# Substitutions in a minibinder against a Rieske-type ferredoxin subunit

The target is the nitrite reductase/ring-hydroxylating ferredoxin subunit from Alcaligenaceae.

Target sequence: MNELFVAESDQIAEGQRQFIEHEGQQIAVLRVQGELVAYLNICPHQGGPVCEGMLIHKVVDVLDADRCHQGMRFDENTLHIVCPWHGWEFNARTGVSAGAGNWKLRSFPVQEREGKIYVRIL

Starting minibinder: PLSPEEEYAAAIERVPDPRVKAIFRRYRAEWLELARQRGYPPGSPPYDSQFRHMLRRARKFIR

In silico complex, binder last:
């Protein structure tokens, strides 16, 4: 079993991330709405460094029976990570593409124990 | 012509809801810090691309 130490728990606060290197791969570990997730820093679209992009709330339509459109609001329960190369969006908790296609970020199991964060790569 | 960063700053000021405006201002500050940490200089393609993405989002709130 290959397990890598990432950081102390208090070094990855909500919305923060840490990057680790292992055998030429860069893995990002992020705290998203209280949960830790880990992704390979490679966008499945064209290989861009997806985990170096912003975490942004999903925007949704507000519709009213009186009008064709009401405007927009943020979905406070849904964060997307946005790849800085071409702006492809992925659900930050699941890694699943928010747009067209069946793209998904490569993820790794994350463990938080005794105030420390670890990632499993095999 | 305005850079994507300048266009985004201008678009924020046109957002009517002050709570939404504050969120887009927070996004701007967060991207500036993240780009600095990751070594994306102002005007580089990834730096500008994130601003273009945020700009498209902000424009949805302008009526």
């Amino acid at each position: 079993m290959n397990e890598l130490f990432v950081a102390e728990s208090d070094q990855i606060a909500e919305g923060q991330r840490q990057f680790i290197e292992h055998e030429g791969q860069q893995i990002a570990v992020l705290r998203v709405q209280g949960e830790l997730v880990a992704y390979l820093n490679i966008c499945p679209h064209q290989g861009g460094p997806v985990c170096e992009g912003m975490l942004i709330h999903k925007v949704v339509d507000v519709l009213d029976a009186d009008r064709c459109h009401q405007g927009m609001r943020f979905d406070e329960n849904t964060l997307h990570i946005v790849c800085p190369w071409h702006g492809w969006e992925f659900n930050a908790r699941t890694g699943v593409s928010a747009g067209a296609g069946n793209w998904k970020l490569r993820s790794f199991p994350v463990q938080e124990r005794e105030g420390k964060i670890y990632v499993r790569i095999l | 012509p305005l850079s994507p960063e300048e266009e985004y700053a201008a678009a924020i000021e046109r957002v009517p809801d002050p709570r939404v405006k504050a969120i887009f201002r927070r996004y701007r500050a967060e991207w500036l810090e993240l780009a600095r940490q990751r070594g994306y200089p102002p005007g580089s393609p990834p730096y500008d691309s994130q601003f273009r993405h945020m700009l498209r989002r902000a424009r949805k709130f302008i009526r």

All structures and binding outcomes here are computational estimates, and none has been measured.

## Step 1: Arg38Phe

What happens when Arg38, in the binder's second helix, trades its charge for an aromatic ring?

Predicted binding is greatly improved. Arg38 lies against target Phe19 and forms a salt bridge with target Glu52. Phe38 touches both without the bridge, and binder Leu34 gains contact with target Met54. Covering this patch with a nonpolar ring seems to be worth more than the charge pair. This variant becomes the parent, the best design so far, on which the next substitutions are made.

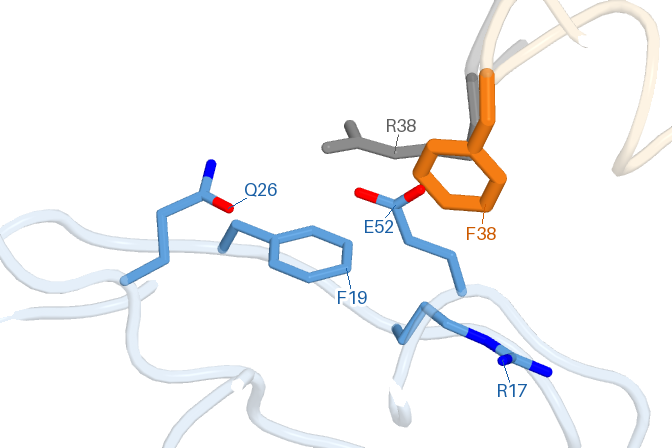
Arg38Phe beside target Phe19 and Glu52, with the old side chain gray, the new one orange and target residues blue. Dashes in these pictures mark polar contacts in a single prediction; the discussion ignores those that don't recur across predictions.

## Step 2: Glu30Val and His53Trp

How does the binder respond to valine in helix 2 and tryptophan in helix 3?

The predicted effect is strongly negative, so the parent stays. Val30 touches target Met54, as Glu30 does. Trp53 keeps the histidine's contacts with target Val82 and Gly87, reaches target Ile56 and hydrogen-bonds to target Glu89, while binder Val20 loses target Phe74. The bulky ring may shift the binder, or valine may weaken its helix.

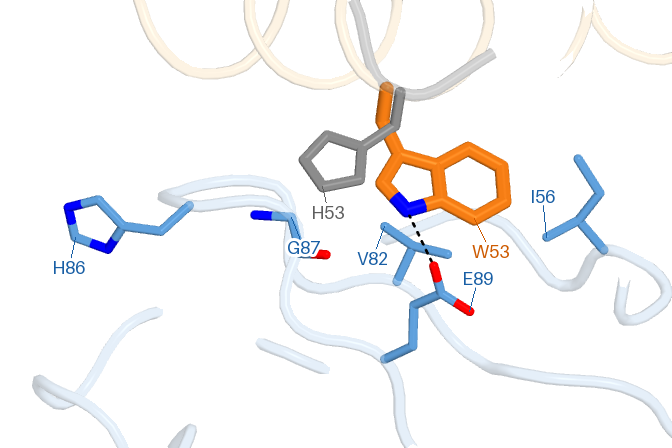
His53Trp among target Ile56, Val82, Gly87 and Glu89.

## Step 3: Glu30Ser and Pro45Ile

What about serine at position 30, with isoleucine early in helix 3?

This pair is predicted to be very damaging and is dropped. In the parent, Glu30 rests on target Met54 and Pro45 only grazes target Pro84. The variant cannot be placed reliably on the target, so there are no new contacts to explain the loss.

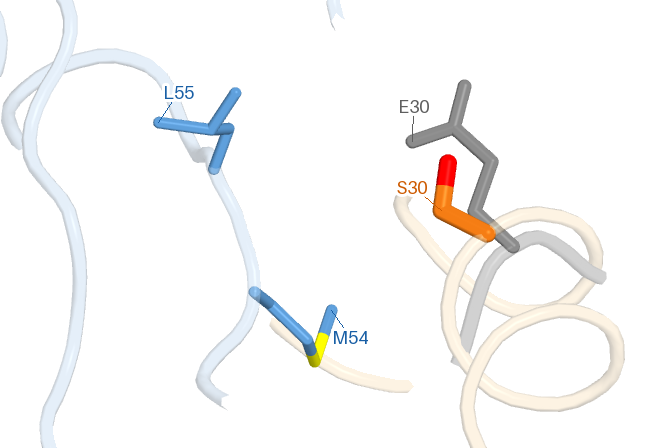
Glu30Ser near target Met54 and Leu55.

## Step 4: Tyr27Leu and Phe38Arg

Suppose Tyr27 in helix 2 becomes leucine while arginine returns to position 38?

The variant is predicted to bind far more weakly. Leu27 keeps target Met54 and Ile56, but loses the tyrosine's contact with target Phe74 and its hydrogen bond to the backbone of target His57. Arg38 regains its salt bridge with target Glu52, and binder Leu34 leaves target Met54. Undoing step 1 probably accounts for some of the loss, leaving the leucine's share unknown. The parent is retained.

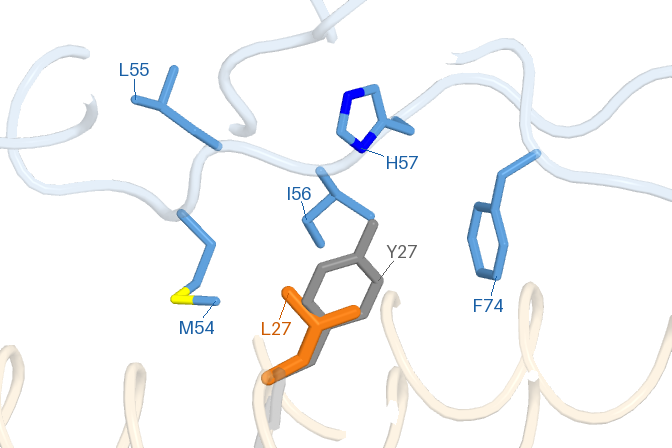
Tyr27Leu beside target Met54, Ile56, His57 and Phe74.

## Step 5: Trp31Asn

What follows when a small polar residue replaces Trp31 in helix 2?

Predicted binding is sharply reduced, and Trp31 stays. Asn31 still touches target Met54, but binder Val20, Glu30 and Leu34 lose target Phe74, Met54 and Arg17, respectively. A new contact from binder Met54 to target Ile56 does not compensate. The large indole ring probably both covers the target's methionine and helps seat the helix.

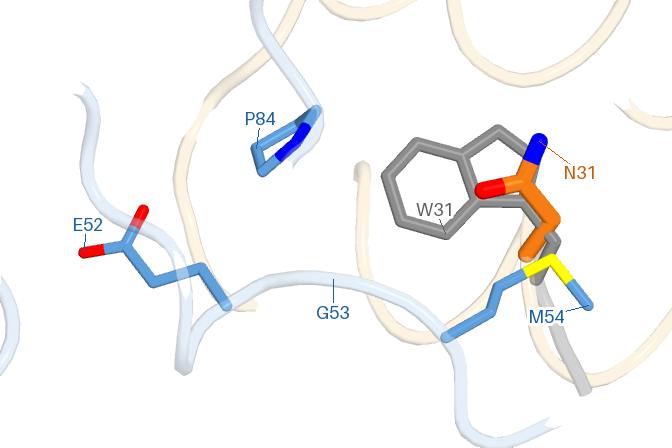
Trp31Asn near target Gly53, Met54 and Pro84.

## Step 6: Leu34Phe and Phe38Tyr

How do slightly larger side chains fare on neighboring turns of helix 2?

Their predicted effect is heavily negative, and neither is kept. The partners stay the same: target Arg17 and Met54 for position 34, and target Phe19 and Glu52 for position 38. Crowding or a poorly placed hydroxyl is possible, but the contacts do not explain the result.

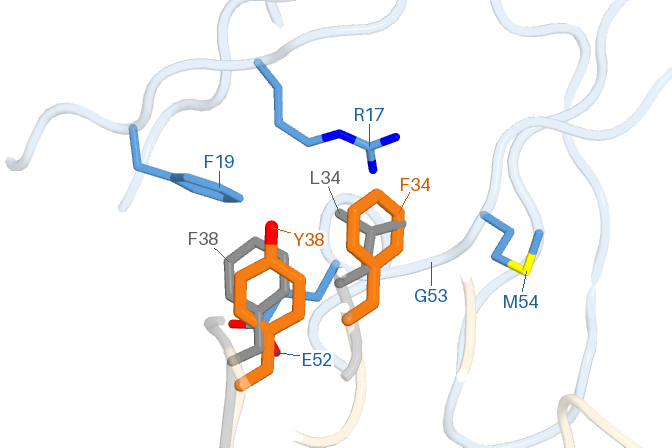
Leu34Phe and Phe38Tyr with target Arg17, Phe19, Glu52 and Met54.

## Step 7: Ile23Arg and Pro45Arg

What does an arginine in each of helices 2 and 3 do?

The pair is predicted to be advantageous and enters the parent. Ile23 touches only target Phe74, whereas Arg23 also reaches target His57 and forms a salt bridge with target Glu76. Arginine plausibly suits this spot because its long stem can lie along a ring while its tip meets an acid. Arg45 brushes target Trp85 and His86 as well as the proline's partner, target Pro84. The gain cannot be assigned to either substitution alone.

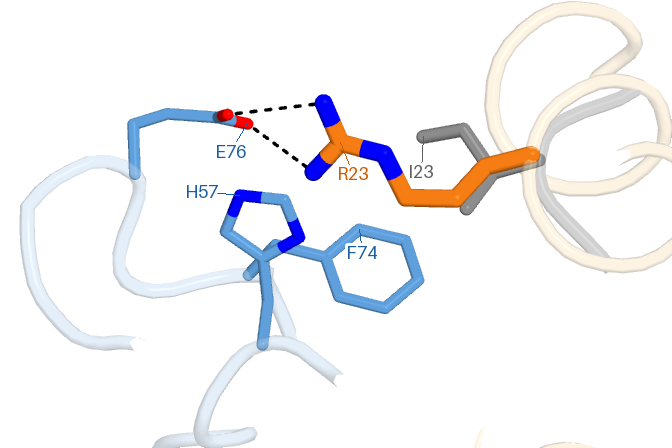
Ile23Arg beside target His57, Phe74 and Glu76.

## Step 8: Arg23Tyr and Phe61Leu

What if position 23 gains a ring while position 61, late in helix 3, loses one?

Binding is predicted to be much weaker, so the parent stands. Tyr23 keeps target Phe74 but loses His57 and the bridge to Glu76, which binder Arg26 takes over. Leu61 retains the phenylalanine's target partners, Val59, Met72, Arg73 and Phe74. However, binder Val20 and Phe24 leave target Phe74, and binder Pro46 leaves target Pro84, suggesting a looser fit.

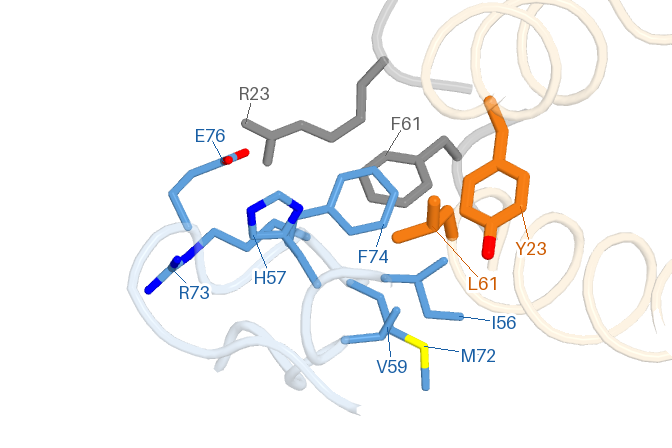
Phe61Leu and Arg23Tyr around target Val59, Met72, Phe74 and Glu76.

## Step 9: Arg23Gln and Tyr27Phe

How much does it matter if position 23 loses its charge and position 27 its hydroxyl?

Predicted binding falls steeply, and the pair is discarded. Gln23 touches only target Phe74. Phe27 keeps target Met54 and Ile56 and adds Phe74, but cannot make the tyrosine's hydrogen bonds to target His57. Binder Glu30 also loses target Met54. Giving up polar links at both positions may be the cost.

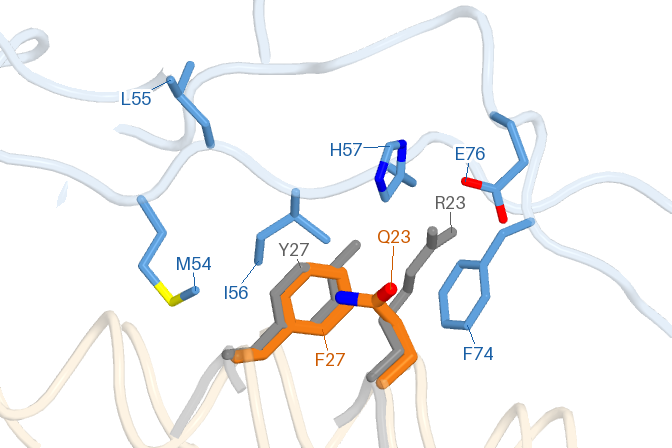
Tyr27Phe and Arg23Gln near target Ile56, His57, Phe74 and Glu76.

## Step 10: His53Asp and Arg63Met

What comes of an acid at position 53 and methionine at the binder's C-terminus?

Predicted binding is essentially unchanged, and the parent is kept. Asp53 still touches target Val82, but the histidine's hydrogen bond to target Glu89 gives way to two nearby negative charges. Neither residue at position 63 makes steady target contact, and binder Arg23 now hydrogen-bonds to target His57. The bond from His53 therefore appears dispensable.

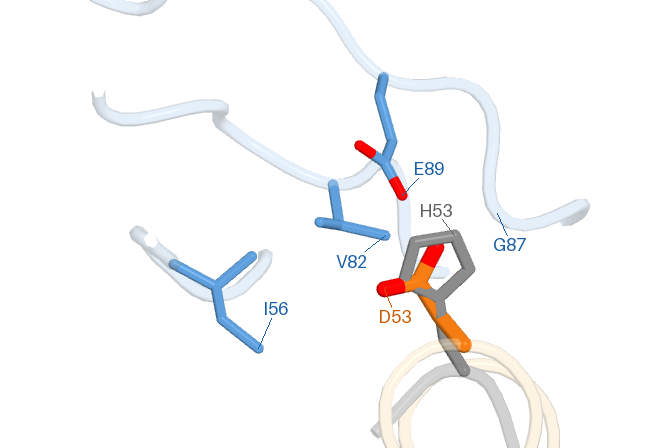
His53Asp beside target Val82 and Glu89.

## Step 11: Arg23Ser and Phe61Trp

What results from shrinking position 23 while enlarging position 61?

The combination is predicted to be highly damaging and is set aside. Ser23 retains only target Phe74. Trp61 keeps the phenylalanine's partners and hydrogen-bonds to the backbone of target Met72, and binder Ser49 gains a bond to the backbone of target Trp85. Binder Arg57, however, loses target Val59. The added hydrogen bonds apparently do not offset what is lost.

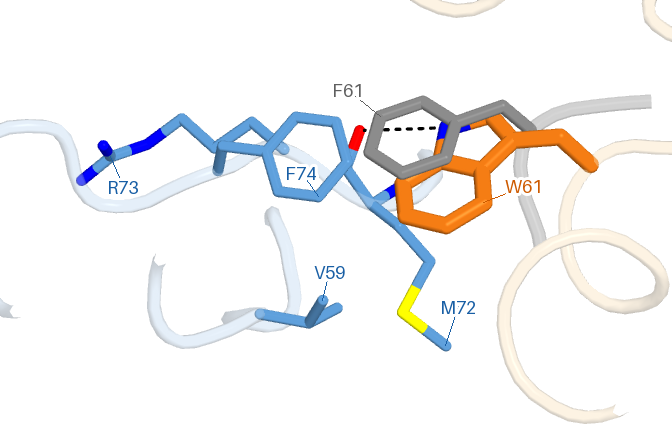
Phe61Trp among target Val59, Met72, Arg73 and Phe74.

## Step 12: Arg23Tyr and Ser49Tyr

How do tyrosines at position 23 and at position 49 in helix 3 perform together?

The predicted effect is markedly negative, leaving the parent in place. Tyr23 touches target His57 and Phe74 and replaces the salt bridge to Glu76 with a hydrogen bond. Ser49 bonds to the backbone of target Pro84, whereas Tyr49 bonds to that of target His86 and lies against His86 and Gly87. Binder Gln50 loses its bond to the backbone of target Met54, perhaps because the ring displaces the helix.

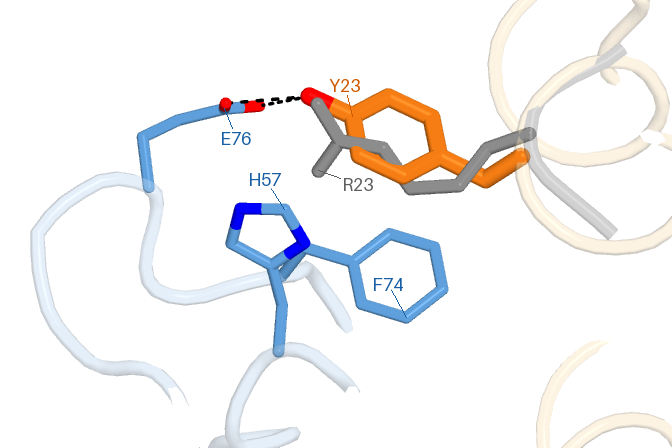
Arg23Tyr with target His57, Phe74 and Glu76.

## Step 13: Arg23Asp and Leu34Phe

What happens when the charge at position 23 is reversed and Leu34 becomes aromatic?

This variant is predicted to bind much more weakly and goes no further. Asp23 keeps target Phe74 but cannot form a salt bridge with target Glu76. Phe34 touches target Arg17 and Met54, as leucine does. Elsewhere, binder Val20 loses target Phe74, and binder Tyr27 loses a hydrogen bond to target His57. Phe34 also features in the loss at step 6, but neither step isolates it.

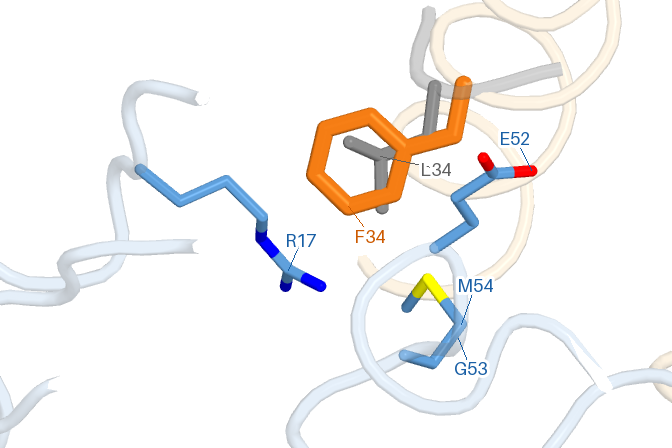
Leu34Phe near target Arg17 and Met54.

## Step 14: Gln50Trp and Phe61Val

How does helix 3 respond to a larger residue at 50 and a smaller one at 61?

Predicted binding is greatly reduced, and both are rejected. Gln50 hydrogen-bonds to the backbone of target Met54 and Val82 and also touches target Pro84, while Trp50 merely rests on Met54. Val61 reaches only target Gly71 and Met72, losing Val59, Arg73 and Phe74. The helix probably gives up a polar anchor and a nonpolar one at once.

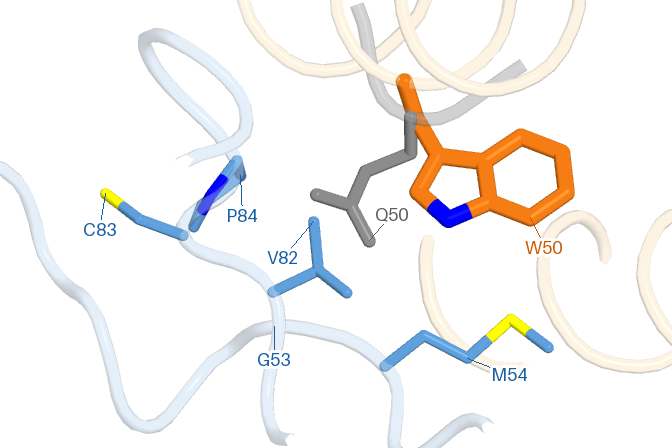
Gln50Trp beside target Met54, Val82 and Pro84.

## Step 15: Arg23Tyr

What does tyrosine at position 23 do on its own?

Its predicted effect is strongly negative, so Arg23 remains. Tyr23 touches target Phe74 and hydrogen-bonds to target Glu76, but loses the salt bridge and the contact with target His57. The rigid, neutral ring seems a poor match for this spot. This substitution alone could explain the losses in steps 8 and 12, so Leu61 and Tyr49 remain unjudged.

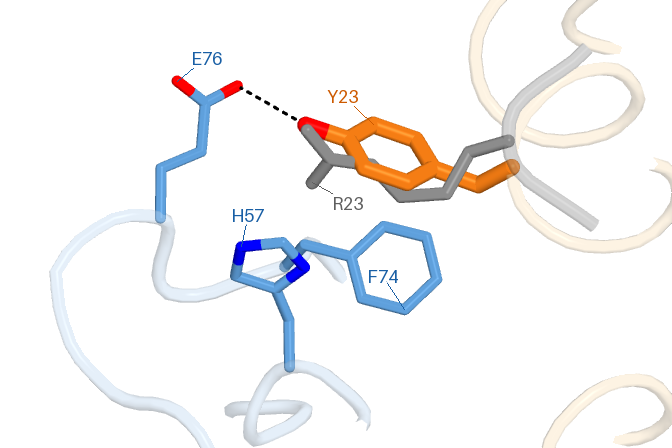
Arg23Tyr beside target His57, Phe74 and Glu76.

## Step 16: Ser49Gly and Lys60Leu

What if helix 3 loses a hydroxyl at 49 and a charge at 60?

The variant is predicted to bind more tightly and becomes the parent. Gly49 gives up the serine's hydrogen bond to the backbone of target Pro84 and only skims Pro84 and Trp85. Binder Trp31 and Pro46 gain contact with those target residues, respectively, suggesting a closer approach. Leu60 touches target Met72, as lysine does, and may be a better nonpolar match. Either substitution could supply the gain.

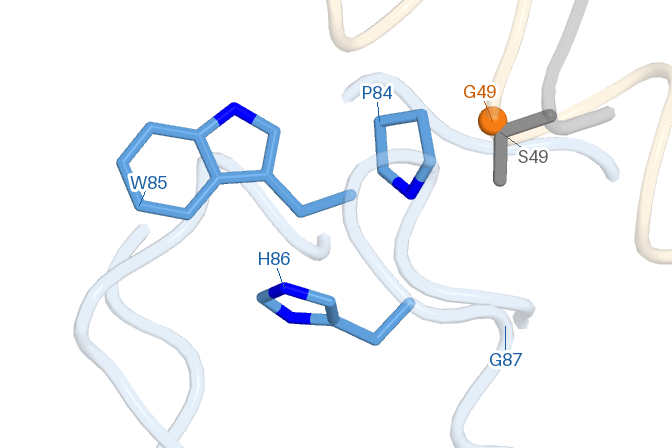
Ser49Gly next to target Pro84, Trp85 and His86.

## Step 17: Glu30Phe and Trp31Arg

What follows from putting a ring at position 30 and a charge at 31?

The pair is predicted to be severely damaging and is not adopted. In the parent, both residues touch target Met54, and Trp31 also meets target Pro84. The variant finds no dependable binding position. Losing Trp31 is a plausible cause given step 5, though Phe30 may contribute.

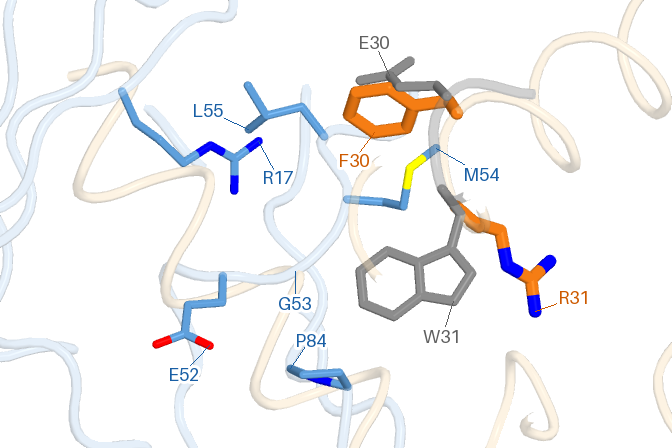
Trp31Arg and Glu30Phe near target Met54 and Pro84, with the variant overlaid on the parent's pose.

## Step 18: Arg23Asn and Glu30Arg

What happens when position 23 becomes asparagine and an arginine appears at 30?

The exchange is predicted to be tolerated, with no clear gain, so the parent stays. Asn23 keeps target Phe74 but loses the polar links to His57 and Glu76. Arg30 still touches target Met54 and adds a hydrogen bond to the backbone of target Gly15, despite lying near the positive target Arg17. The substitutions may offset each other. Either way, the salt bridge from position 23 appears not to be essential.

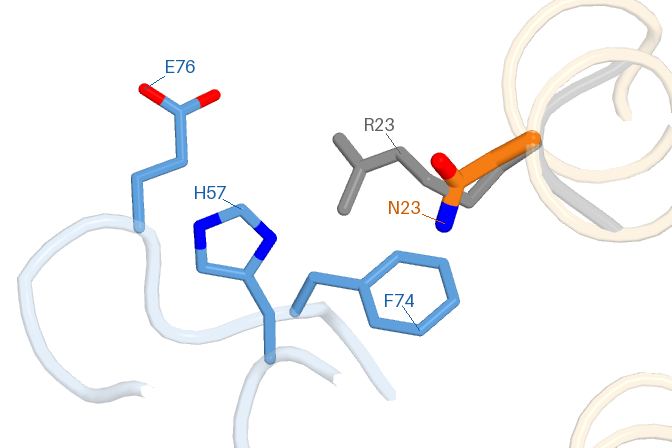
Arg23Asn beside target His57, Phe74 and Glu76.

## Step 19: Leu60Trp

How does a much larger nonpolar side chain fare at position 60?

Predicted binding is about the same, and Leu60 is retained. Trp60 keeps target Met72 and also reaches target Val59. This site seems to have room for bulk without rewarding it.

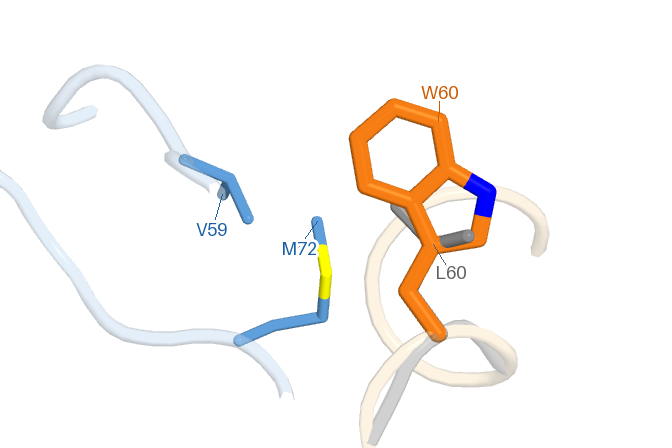
Leu60Trp near target Val59 and Met72.

## What this target wants from a binder

The best design is the parent from step 16, carrying Ile23Arg, Arg38Phe, Pro45Arg, Ser49Gly and Lys60Leu. Its interface is modelled with confidence, and it is predicted to bind far more tightly than the starting design.

Final minibinder: PLSPEEEYAAAIERVPDPRVKARFRRYRAEWLELARQFGYPPGSRPYDGQFRHMLRRARLFIR

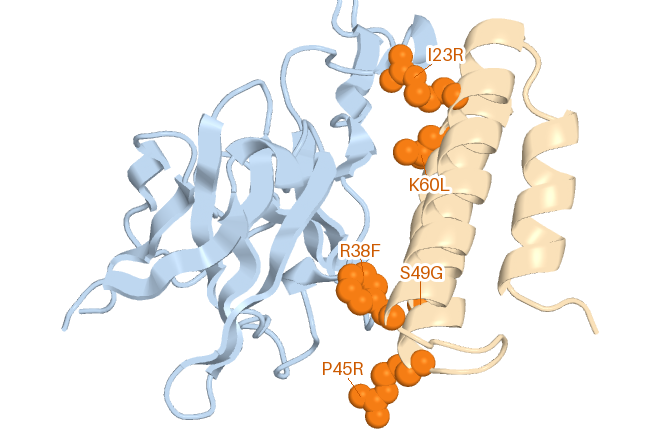
The final complex, with the target pale blue, the binder pale orange and side chains that differ from the start as orange spheres.

The predictions favor nonpolar cover from helix 2. The firmest evidence is for binder Phe38 against target Phe19 and Glu52, and binder Trp31 over target Met54, with binder Tyr27 and Leu34 alongside. Around target Phe74 lie binder Val20, Phe24 and Phe61, the last also spanning target Val59, Met72 and Arg73.

Polar residues complete the modelled interface. Binder Tyr27 and Gln50 bond to the target's backbone, and binder Arg57 and Arg23 pair with target Glu89 and Glu76. Arg23 is strongly preferred to tyrosine, though asparagine is tolerated alongside Arg30. Glycine at 49 and leucine at 60 are favored as a pair, while positions 53 and 63 appear to allow some variation.

The predictions argue against arginine at 38, asparagine at 31 and tyrosine at 23. With less certainty, since these changes come only in pairs, they also discourage replacing Tyr27, Gln50 or Phe61, or enlarging Leu34. Extra contacts or hydrogen bonds alone do not guarantee better predicted binding.